A nanobody against an Hpt domain from Rhizobiaceae

The binder, a nanobody, covers a mostly helical surface of an Hpt domain-containing protein from Rhizobiaceae, where hydrophobic side chains and glycines lie among polar and charged residues. All structures and binding outcomes here come from computation, and none has been measured.

Target: MPAYAIAFNRPETECRMTSAERPIDFDHLARQTMGQKDLEAEVLRLFLRQARDCVRSIHASQGKDRVGIAHTLKGSARGIGAFNVADQAARLEEMPDDAERVEALCEAVVAVENFLLRLSR

Starting nanobody: QVQLQESGGGLVQAGGSLRLSCAASGSTGDLAIVGWYRQAPGKQREFVAISLARSSSYAGSVKGRFTISRDNAKNTVYLQMNSLEPEDTAVYYCNVVHGGVFYWGQGTQVTVSA

Computed backbone of the complex, before any changes:
């Protein structure tokens, strides 16, 4: 089931997010997309593709190159309401060669991906 | 804090081209997400194009004909529209994301005559 086609208002799922981790602030995303479901799905799809590319590039680089990649990911993540990804990207931006911060960012991205897969039918 | 002004709309014959511009002013910095949307009379506003950093996506009906781009030095977003069809007639709105907030323009009319 492709995450890009999912409807975020499925009536019988726990999409209210009361009992699960919430790596995406959907109230933020809905306010910023004017509630347009096709736009929300498209933005999330573009974000996941970009985030995966950024993580790969971070693993293949170091120092100042990582700073630029982390900065880009931070901005996109804030735009869609992925605030933990943005926070981990900001931390990596401050210490780009810190292996723990690379790992934390990767985990934050995986959490978003897994969460969106759970929301799909 | 961010103000958007679209321009470049107008009347064009089918098969023609237009380039829309959206100038962002205020406290802009680097724009994270930029996009274009349109609304035809009596219809809902629909997605046309969106760009995040190095990647872009397009509505199926415009793919291959429209190109979103940006010039960060001018804080301006563009939509190049080629091979226009009467079905492209709509008010076109730009959208930018800055500082985690989405901003919308007032719109510019595009009319494509047969």
């Amino acid at each position: 089931m492709p995450a890009y086609a999912i409807a975020f208002n499925r009536p019988e799922t726990e999409c209210r997010m009361t009992s699960a981790e919430r790596p995406i602030d959907f109230d933020h995303l809905a306010r910023q997309t004017m509630g347009q479901k096709d736009l929300e799905a498209e933005v999330l799809r573009l974000f996941l593709r970009q985030a995966r590319d950024c993580v790969r590039s971070i693993h293949a680089s170091q120092g100042k190159d990582r700073v630029g990649i982390a900065h880009t990911l931070k901005g996109s993540a804030r735009g869609i309401g992925a605030f933990n990804v943005a926070d981990q990207a900001a931390r990596l931006e401050e210490m780009p060669d810190d292996a723990e911060r690379v790992e934390a960012l990767c985990e934050a991205v995986v959490a978003v991906e897994n969460f969106l897969l759970r929301l799909s039918r | 804090q961010v103000q958007l002004q679209e321009s470049g709309g107008g009347l064009v014959q089918a098969g023609g081209s237009l380039r829309l511009s959206c100038a962002a002013s205020g406290s802009t910095g680097d724009l994270a997400i930029v996009g274009w949307y349109r609304q035809a009379p009596g219809k809902q506003r629909e997605f046309v194009a969106i760009s995040l950093a190095r990647s872009s996506s397009y509505a199926g009906s415009v793919k291959g004909r429209f190109t979103i781009s940006r010039d960060n030095a001018k804080n301006t977003v563009y939509l190049q529209m080629n091979s226009l069809e009467p079905e492209d007639t709509a008010v076109y709105y730009c959208n930018v994301v800055h500082g985690g907030v989405f901003y919308w323009g007032q719109g510019t009319q595009v009319t494509v005559s047969a």

Numbering runs sequentially along each chain, without an antibody scheme. Initially, the binder's framework residues Y37 and F47 rest on target L39, while its R45 and W104 cover target M34. Its three binding loops, CDR1 to CDR3, supply the other contacts. Every replacement is in the binder, and each mutant is built from the current lead, the best design so far.

Mutant 1. The predicted binding outcome for A32P+I50Y+S57L, compared with the starting design, is a large loss. In the lead, CDR1's A32 rests on target G75. In CDR2, I50 grazes target L39, V43 and L46, and S57 hydrogen-bonds to target E42. The mutant cannot be placed reliably. Proline may strain its loop, tyrosine may crowd the interface, and leucine cannot make the side-chain hydrogen bond, but these effects cannot be separated.

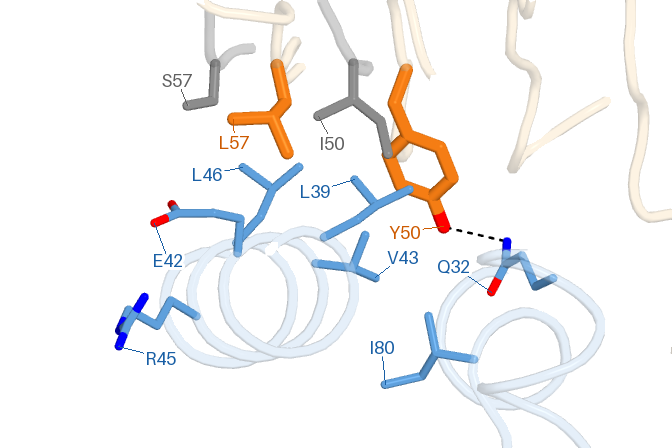
S57L and I50Y near target L39, E42, V43 and L46, with old side chains gray, new ones orange and target residues blue. The close-ups each come from a single predicted structure, whose polar contacts are dashed; the text follows the consensus of the predictions, so the two can differ.

Mutant 2. Predicted affinity after D30G+S55A+F102S stands below that of the current lead. Binder D30 and S55 only brush the target, at H71 and at L46 and R49 respectively, whereas CDR3's F102 lies against target Q32. No dependable pose emerges. Losing the aromatic ring is a plausible cause, though all three side chains shrink together.

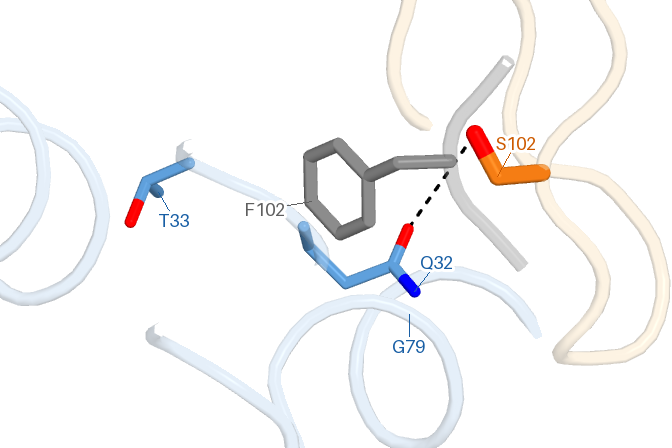
F102S beside target Q32, T33 and G79.

Mutant 3. If S57G goes ahead, the current lead is expected to be roughly matched as a binder. Serine's hydrogen bond to target E42 disappears, and glycine keeps only faint contact with E42 and L46. That bond apparently contributes little, so the lead keeps its serine without depending on it.

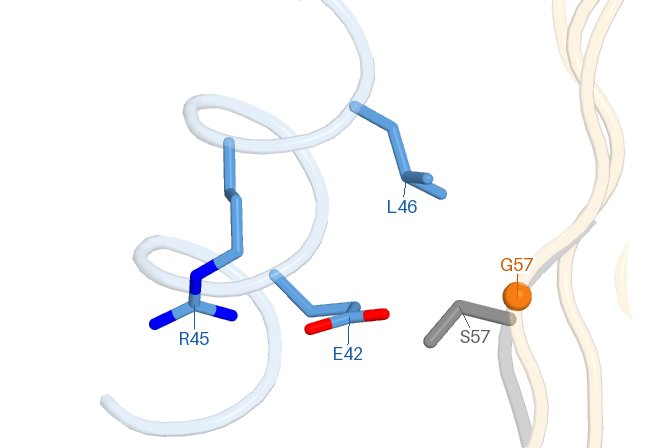
S57G beside target E42, R45 and L46.

Mutant 4. For L52F+R54K+G100S, the computed outcome against the current lead is a wash. Phenylalanine at CDR2 position 52 keeps leucine's contacts with target L46 and F47 and also reaches S76 and I80. Binder K54 loses arginine's light touch on target Q50, and S100 stays peripheral. The hydrophobic patch seems to accept a ring, but the extra contact brings no net benefit in this combination.

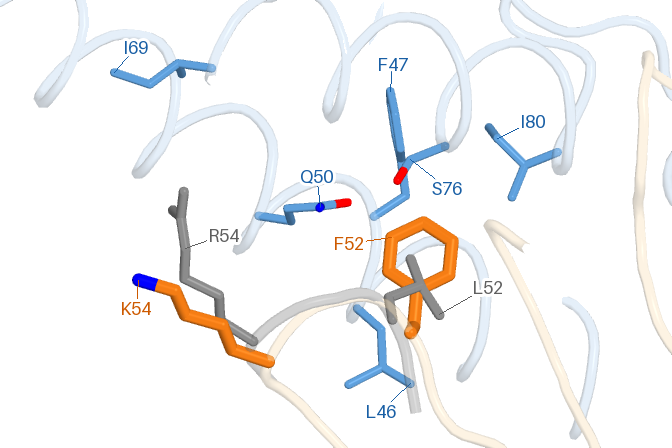
L52F and R54K near target L46, F47, Q50, S76 and I80.

Mutant 5. Modelled affinity after I50V+S55M+F102M falls below the current lead's. Binder positions 50 and 55 touch the target only lightly beforehand, while F102 is the one firmly in contact, at Q32. The new pose is too uncertain to read. As in mutant 2, losing the ring accompanies a decline, although position 55 also changes both times.

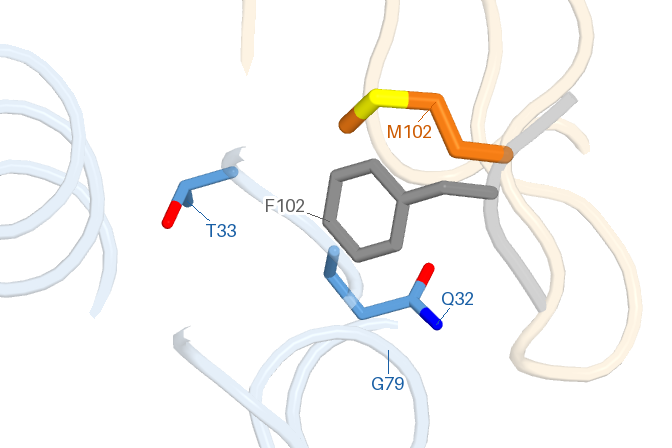
F102M beside target Q32, T33 and G79.

Mutant 6. With S57K, the current lead is predicted to remain the better binder. Lysine might seem a natural partner for target E42, which the serine hydrogen-bonds, yet no reliable complex results. Since glycine is tolerated, the trouble probably lies in what lysine adds: length, and positive charge near target R45.

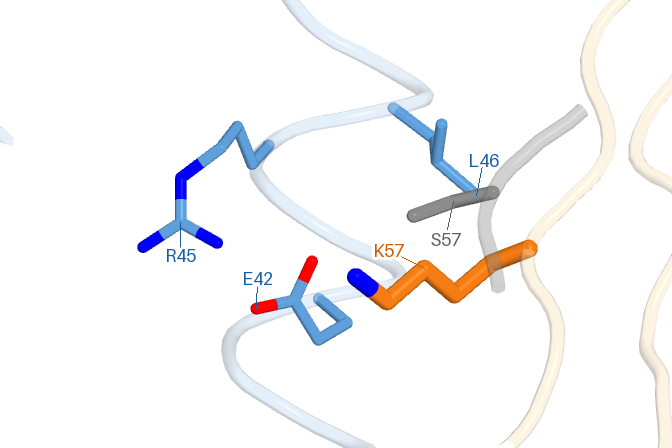
S57K beside target E42, R45 and L46.

Mutant 7. The predicted result of T28V+S55L+V101T, relative to the current lead, is a draw. Binder position 28 makes no lasting contact either way, and position 101 still just skims target Q32. Leucine 55 settles against target R49 and Q50, where serine had only brushed L46 and R49. There is evidently room here, but filling it with hydrocarbon shows no net reward.

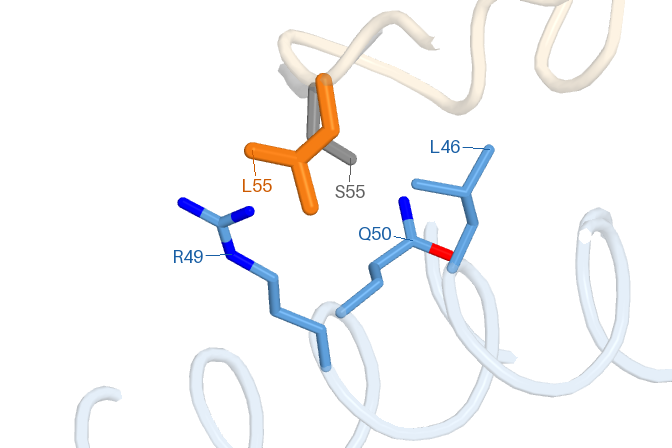
S55L beside target L46, R49 and Q50.

Mutant 8. Predicted affinity after A32H+S55D stands above that of the current lead. Histidine 32 keeps alanine's contact with target G75 and extends to S76. Aspartate 55 forms a salt bridge with target R49, which serine only grazed. Elsewhere, binder L52 gains target Q50, and binder F102 picks up target G79 as I33 lets go of it. Charge pairing and fuller coverage of the helix may both help, and the two replacements carry forward together.

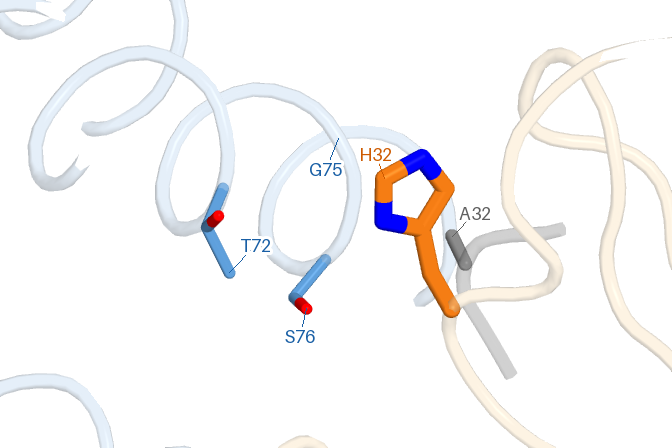
A32H beside target T72, G75 and S76.

Mutant 9. If L52Y+S57R is adopted, the current lead is expected to be much the better binder. Its L52 nestles against target L46, F47 and Q50, and its S57 hydrogen-bonds to E42. The mutant has no trustworthy pose. Arginine repeats the long positive side chain of mutant 6, and tyrosine may push a hydroxyl into hydrophobic surroundings.

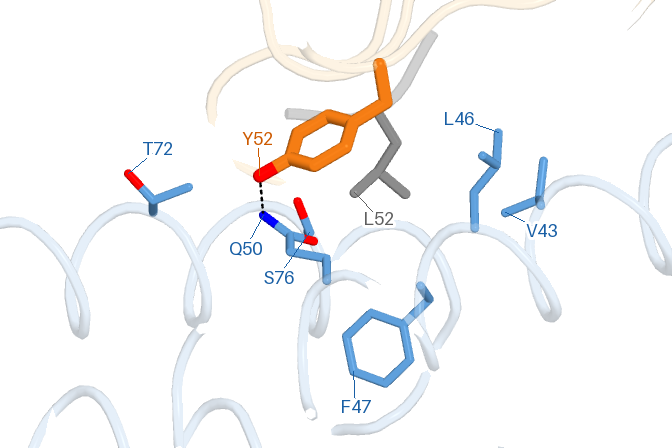
L52Y near target V43, L46, F47 and Q50.

Mutant 10. Against the current lead, the computed outcome for I33A+L52Y+A53L is a heavy loss. Beforehand, binder I33 lightly meets target V43, S76 and I80, and A53 sits against Q50, which L52 also touches. Again the placement is unresolved. Enlarging two adjacent CDR2 residues could crowd this helix. Tyrosine 52 now appears in two large losses, though never alone.

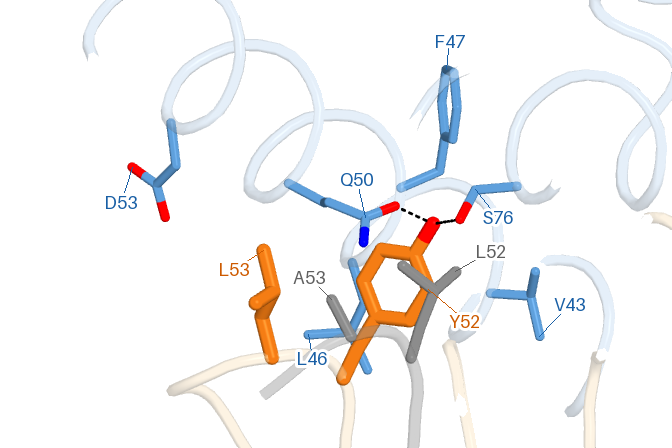
L52Y and A53L near target L46, F47, Q50 and D53.

Mutant 11. Modelled affinity after L52R lies far below the current lead's. Leucine's packing on target L46, F47 and Q50 gives way to no well-defined pose. This single replacement shows that position 52 matters, probably because a charged group is costly to bury against leucine and phenylalanine.

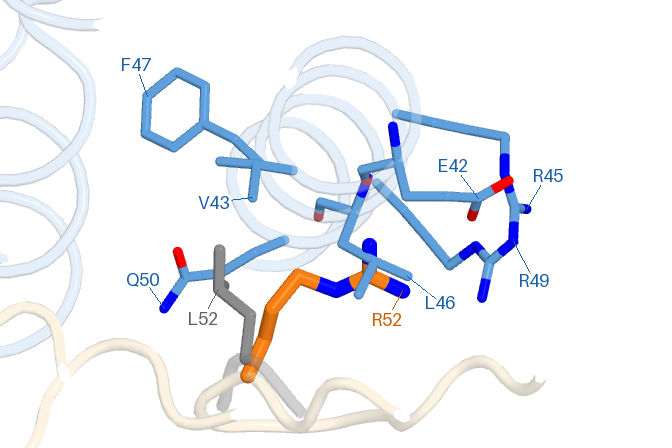
L52R, with the mutant laid onto the earlier design's pose, near target L46, F47, R49 and Q50.

Mutant 12. If F102W goes ahead, the current lead is predicted to be outperformed by a wide margin. Phenylalanine lies against target Q32, T33 and G79. Tryptophan keeps the Q32 contact and hydrogen-bonds to the backbone of G79, while binder I50 closes onto target L39. The indole offers both a broad face and an NH donor, which likely suits the accessible backbone at a glycine. This mutant becomes the lead.

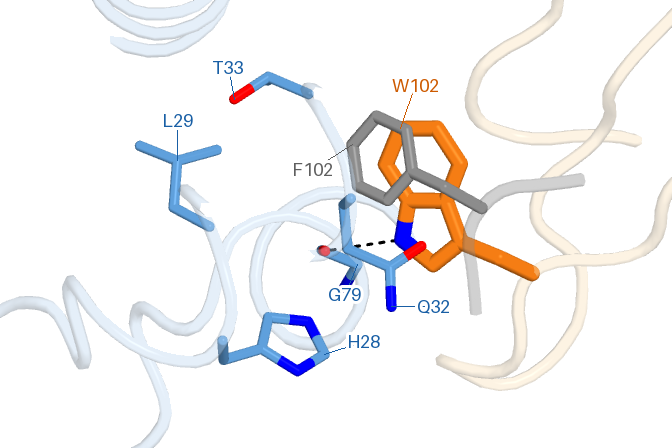
F102W among target H28, Q32, T33 and G79.

Mutant 13. The predicted binding outcome for L52Q, measured against nothing but the current lead's model, is a loss. Glutamine still lies on target L46 and F47, and it turns leucine's packing on Q50 into a hydrogen bond. That bond apparently cannot repay the cost of putting a polar amide on a hydrophobic patch.

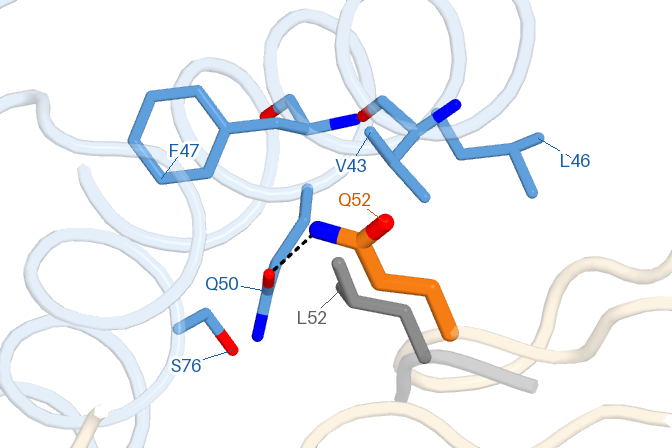
L52Q beside target L46, F47 and Q50.

Mutant 14. Computed affinity after V97Q+G100V+V101T stands above that of the current lead. All three lie in CDR3. Where valine 97 hardly reached target G79, glutamine rests on it and hydrogen-bonds to the backbone of G75. Position 100, formerly in loose contact, gains a backbone hydrogen bond to target H28, and T101 comes just within reach of Q32. The new bonds plausibly anchor the loop, though no replacement can take sole credit. All three are kept.

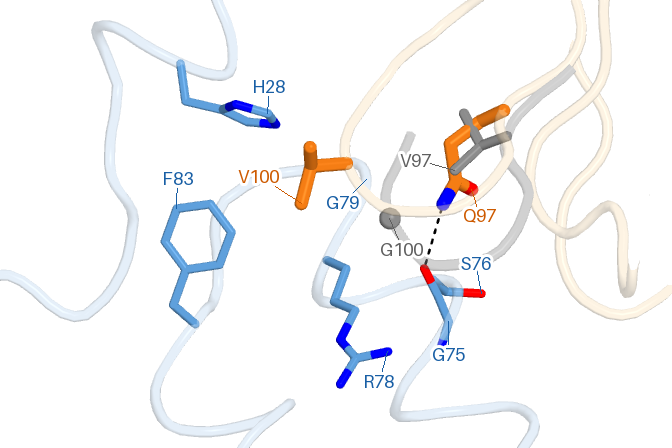
G100V and V97Q near target H28, G75, R78 and G79.

Mutant 15. With S56E+Q97S+W102N, the current lead is expected to stay far ahead as a binder. Position 56 only skims target L46 before and after. Binder S97 and N102 both hydrogen-bond to target Q32, but the bonds to the G75 and G79 backbone vanish, along with tryptophan's packing on Q32, T33 and V43. Binder H32, I33 and F47 also lose contacts, while the framework gains some at target M34 and Q36. The shorter side chains seem unable to hold CDR3 in the same way.

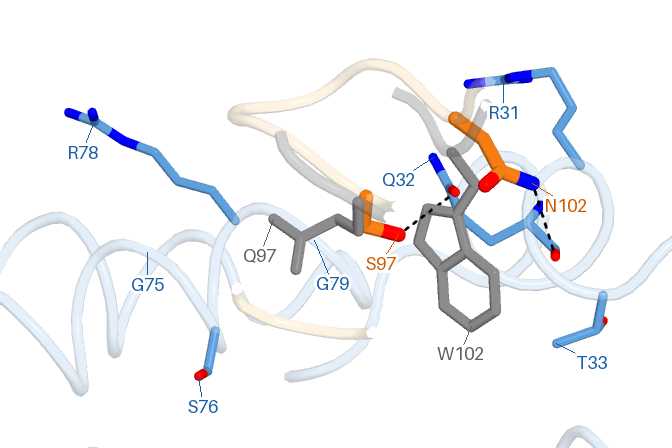
W102N and Q97S near target Q32, T33, G75 and G79.

Mutant 16. For D55Y+W102L, the modelled outcome relative to the current lead is a large loss. Tyrosine 55 lies on target R49 and Q50 and hydrogen-bonds to target D53, which also pairs with binder R54, but the R49 salt bridge is gone. Leucine 102 retains only packing on target Q32, without tryptophan's hydrogen bonds. Given mutant 12, losing the indole probably explains at least part of the drop.

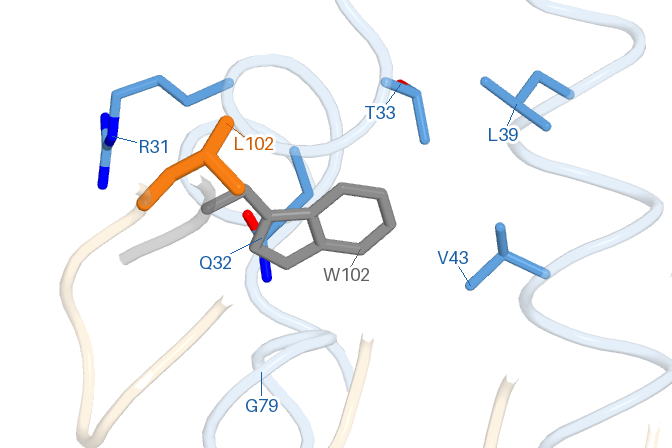
W102L near target Q32, T33, V43 and G79.

Mutant 17. Predicted affinity after I33V+I50M+S57E stands below that of the current lead. Valine 33 keeps target V43 but loses G79, while methionine 50 adds L46 to its contacts with L39 and V43. Glutamate 57 trades serine's hydrogen bonds to target E42 and R45 for salt bridges with R45 and R49, yet sits near the like-charged E42. Binder D55 also ends up near target D53. Repulsion may outweigh the new pairings, although the other replacements could contribute.

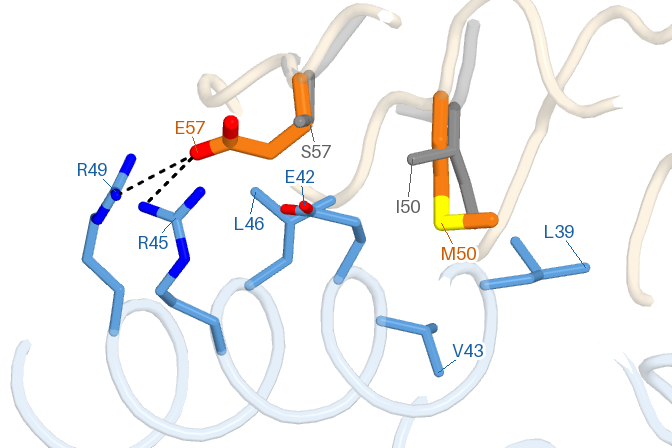
S57E and I50M near target L39, E42, V43, R45 and R49.

The best design overall is mutant 14, which carries A32H+S55D+V97Q+G100V+V101T+F102W. It has a confidently modelled interface and is predicted to bind far better than the starting nanobody.

Final nanobody: QVQLQESGGGLVQAGGSLRLSCAASGSTGDLHIVGWYRQAPGKQREFVAISLARDSSYAGSVKGRFTISRDNAKNTVYLQMNSLEPEDTAVYYCNVQHGVTWYWGQGTQVTVSA

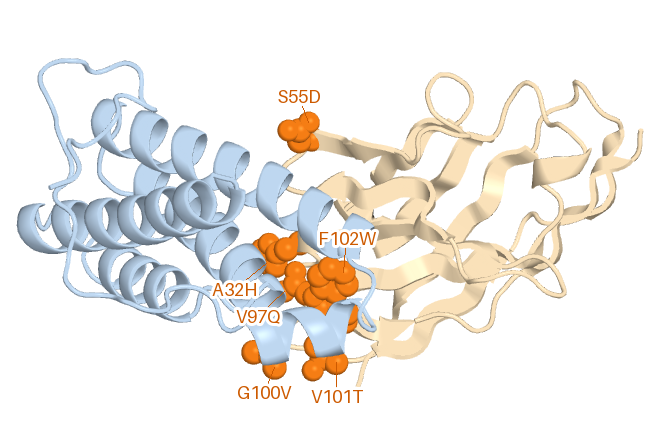
The whole final complex, with the target pale blue, the binder pale orange and side chains that differ from the start as orange spheres.

The predictions favor tryptophan at binder position 102 most clearly, covering target Q32 and T33 and bonding to the G79 backbone. They also favor a hydrophobic residue at 52, against target L46 and F47: leucine serves, and phenylalanine appears tolerated. Support for the other gains comes from groups of replacements. Binder H32 covers the helix at target G75, and D55 pairs with target R49. Binder Q97 and V100, introduced with T101, bond to target G75 and H28. The framework contacts with target M34 and L39 persist, though replacements there are untested.

The predictions argue against polar or charged residues at 52 and, less directly, against smaller, non-aromatic residues at 102. Position 57, between target E42 and R45, appears best kept small and neutral. On this surface, an added hydrogen bond or salt bridge seems worthwhile only when it preserves hydrophobic packing and avoids nearby like charges.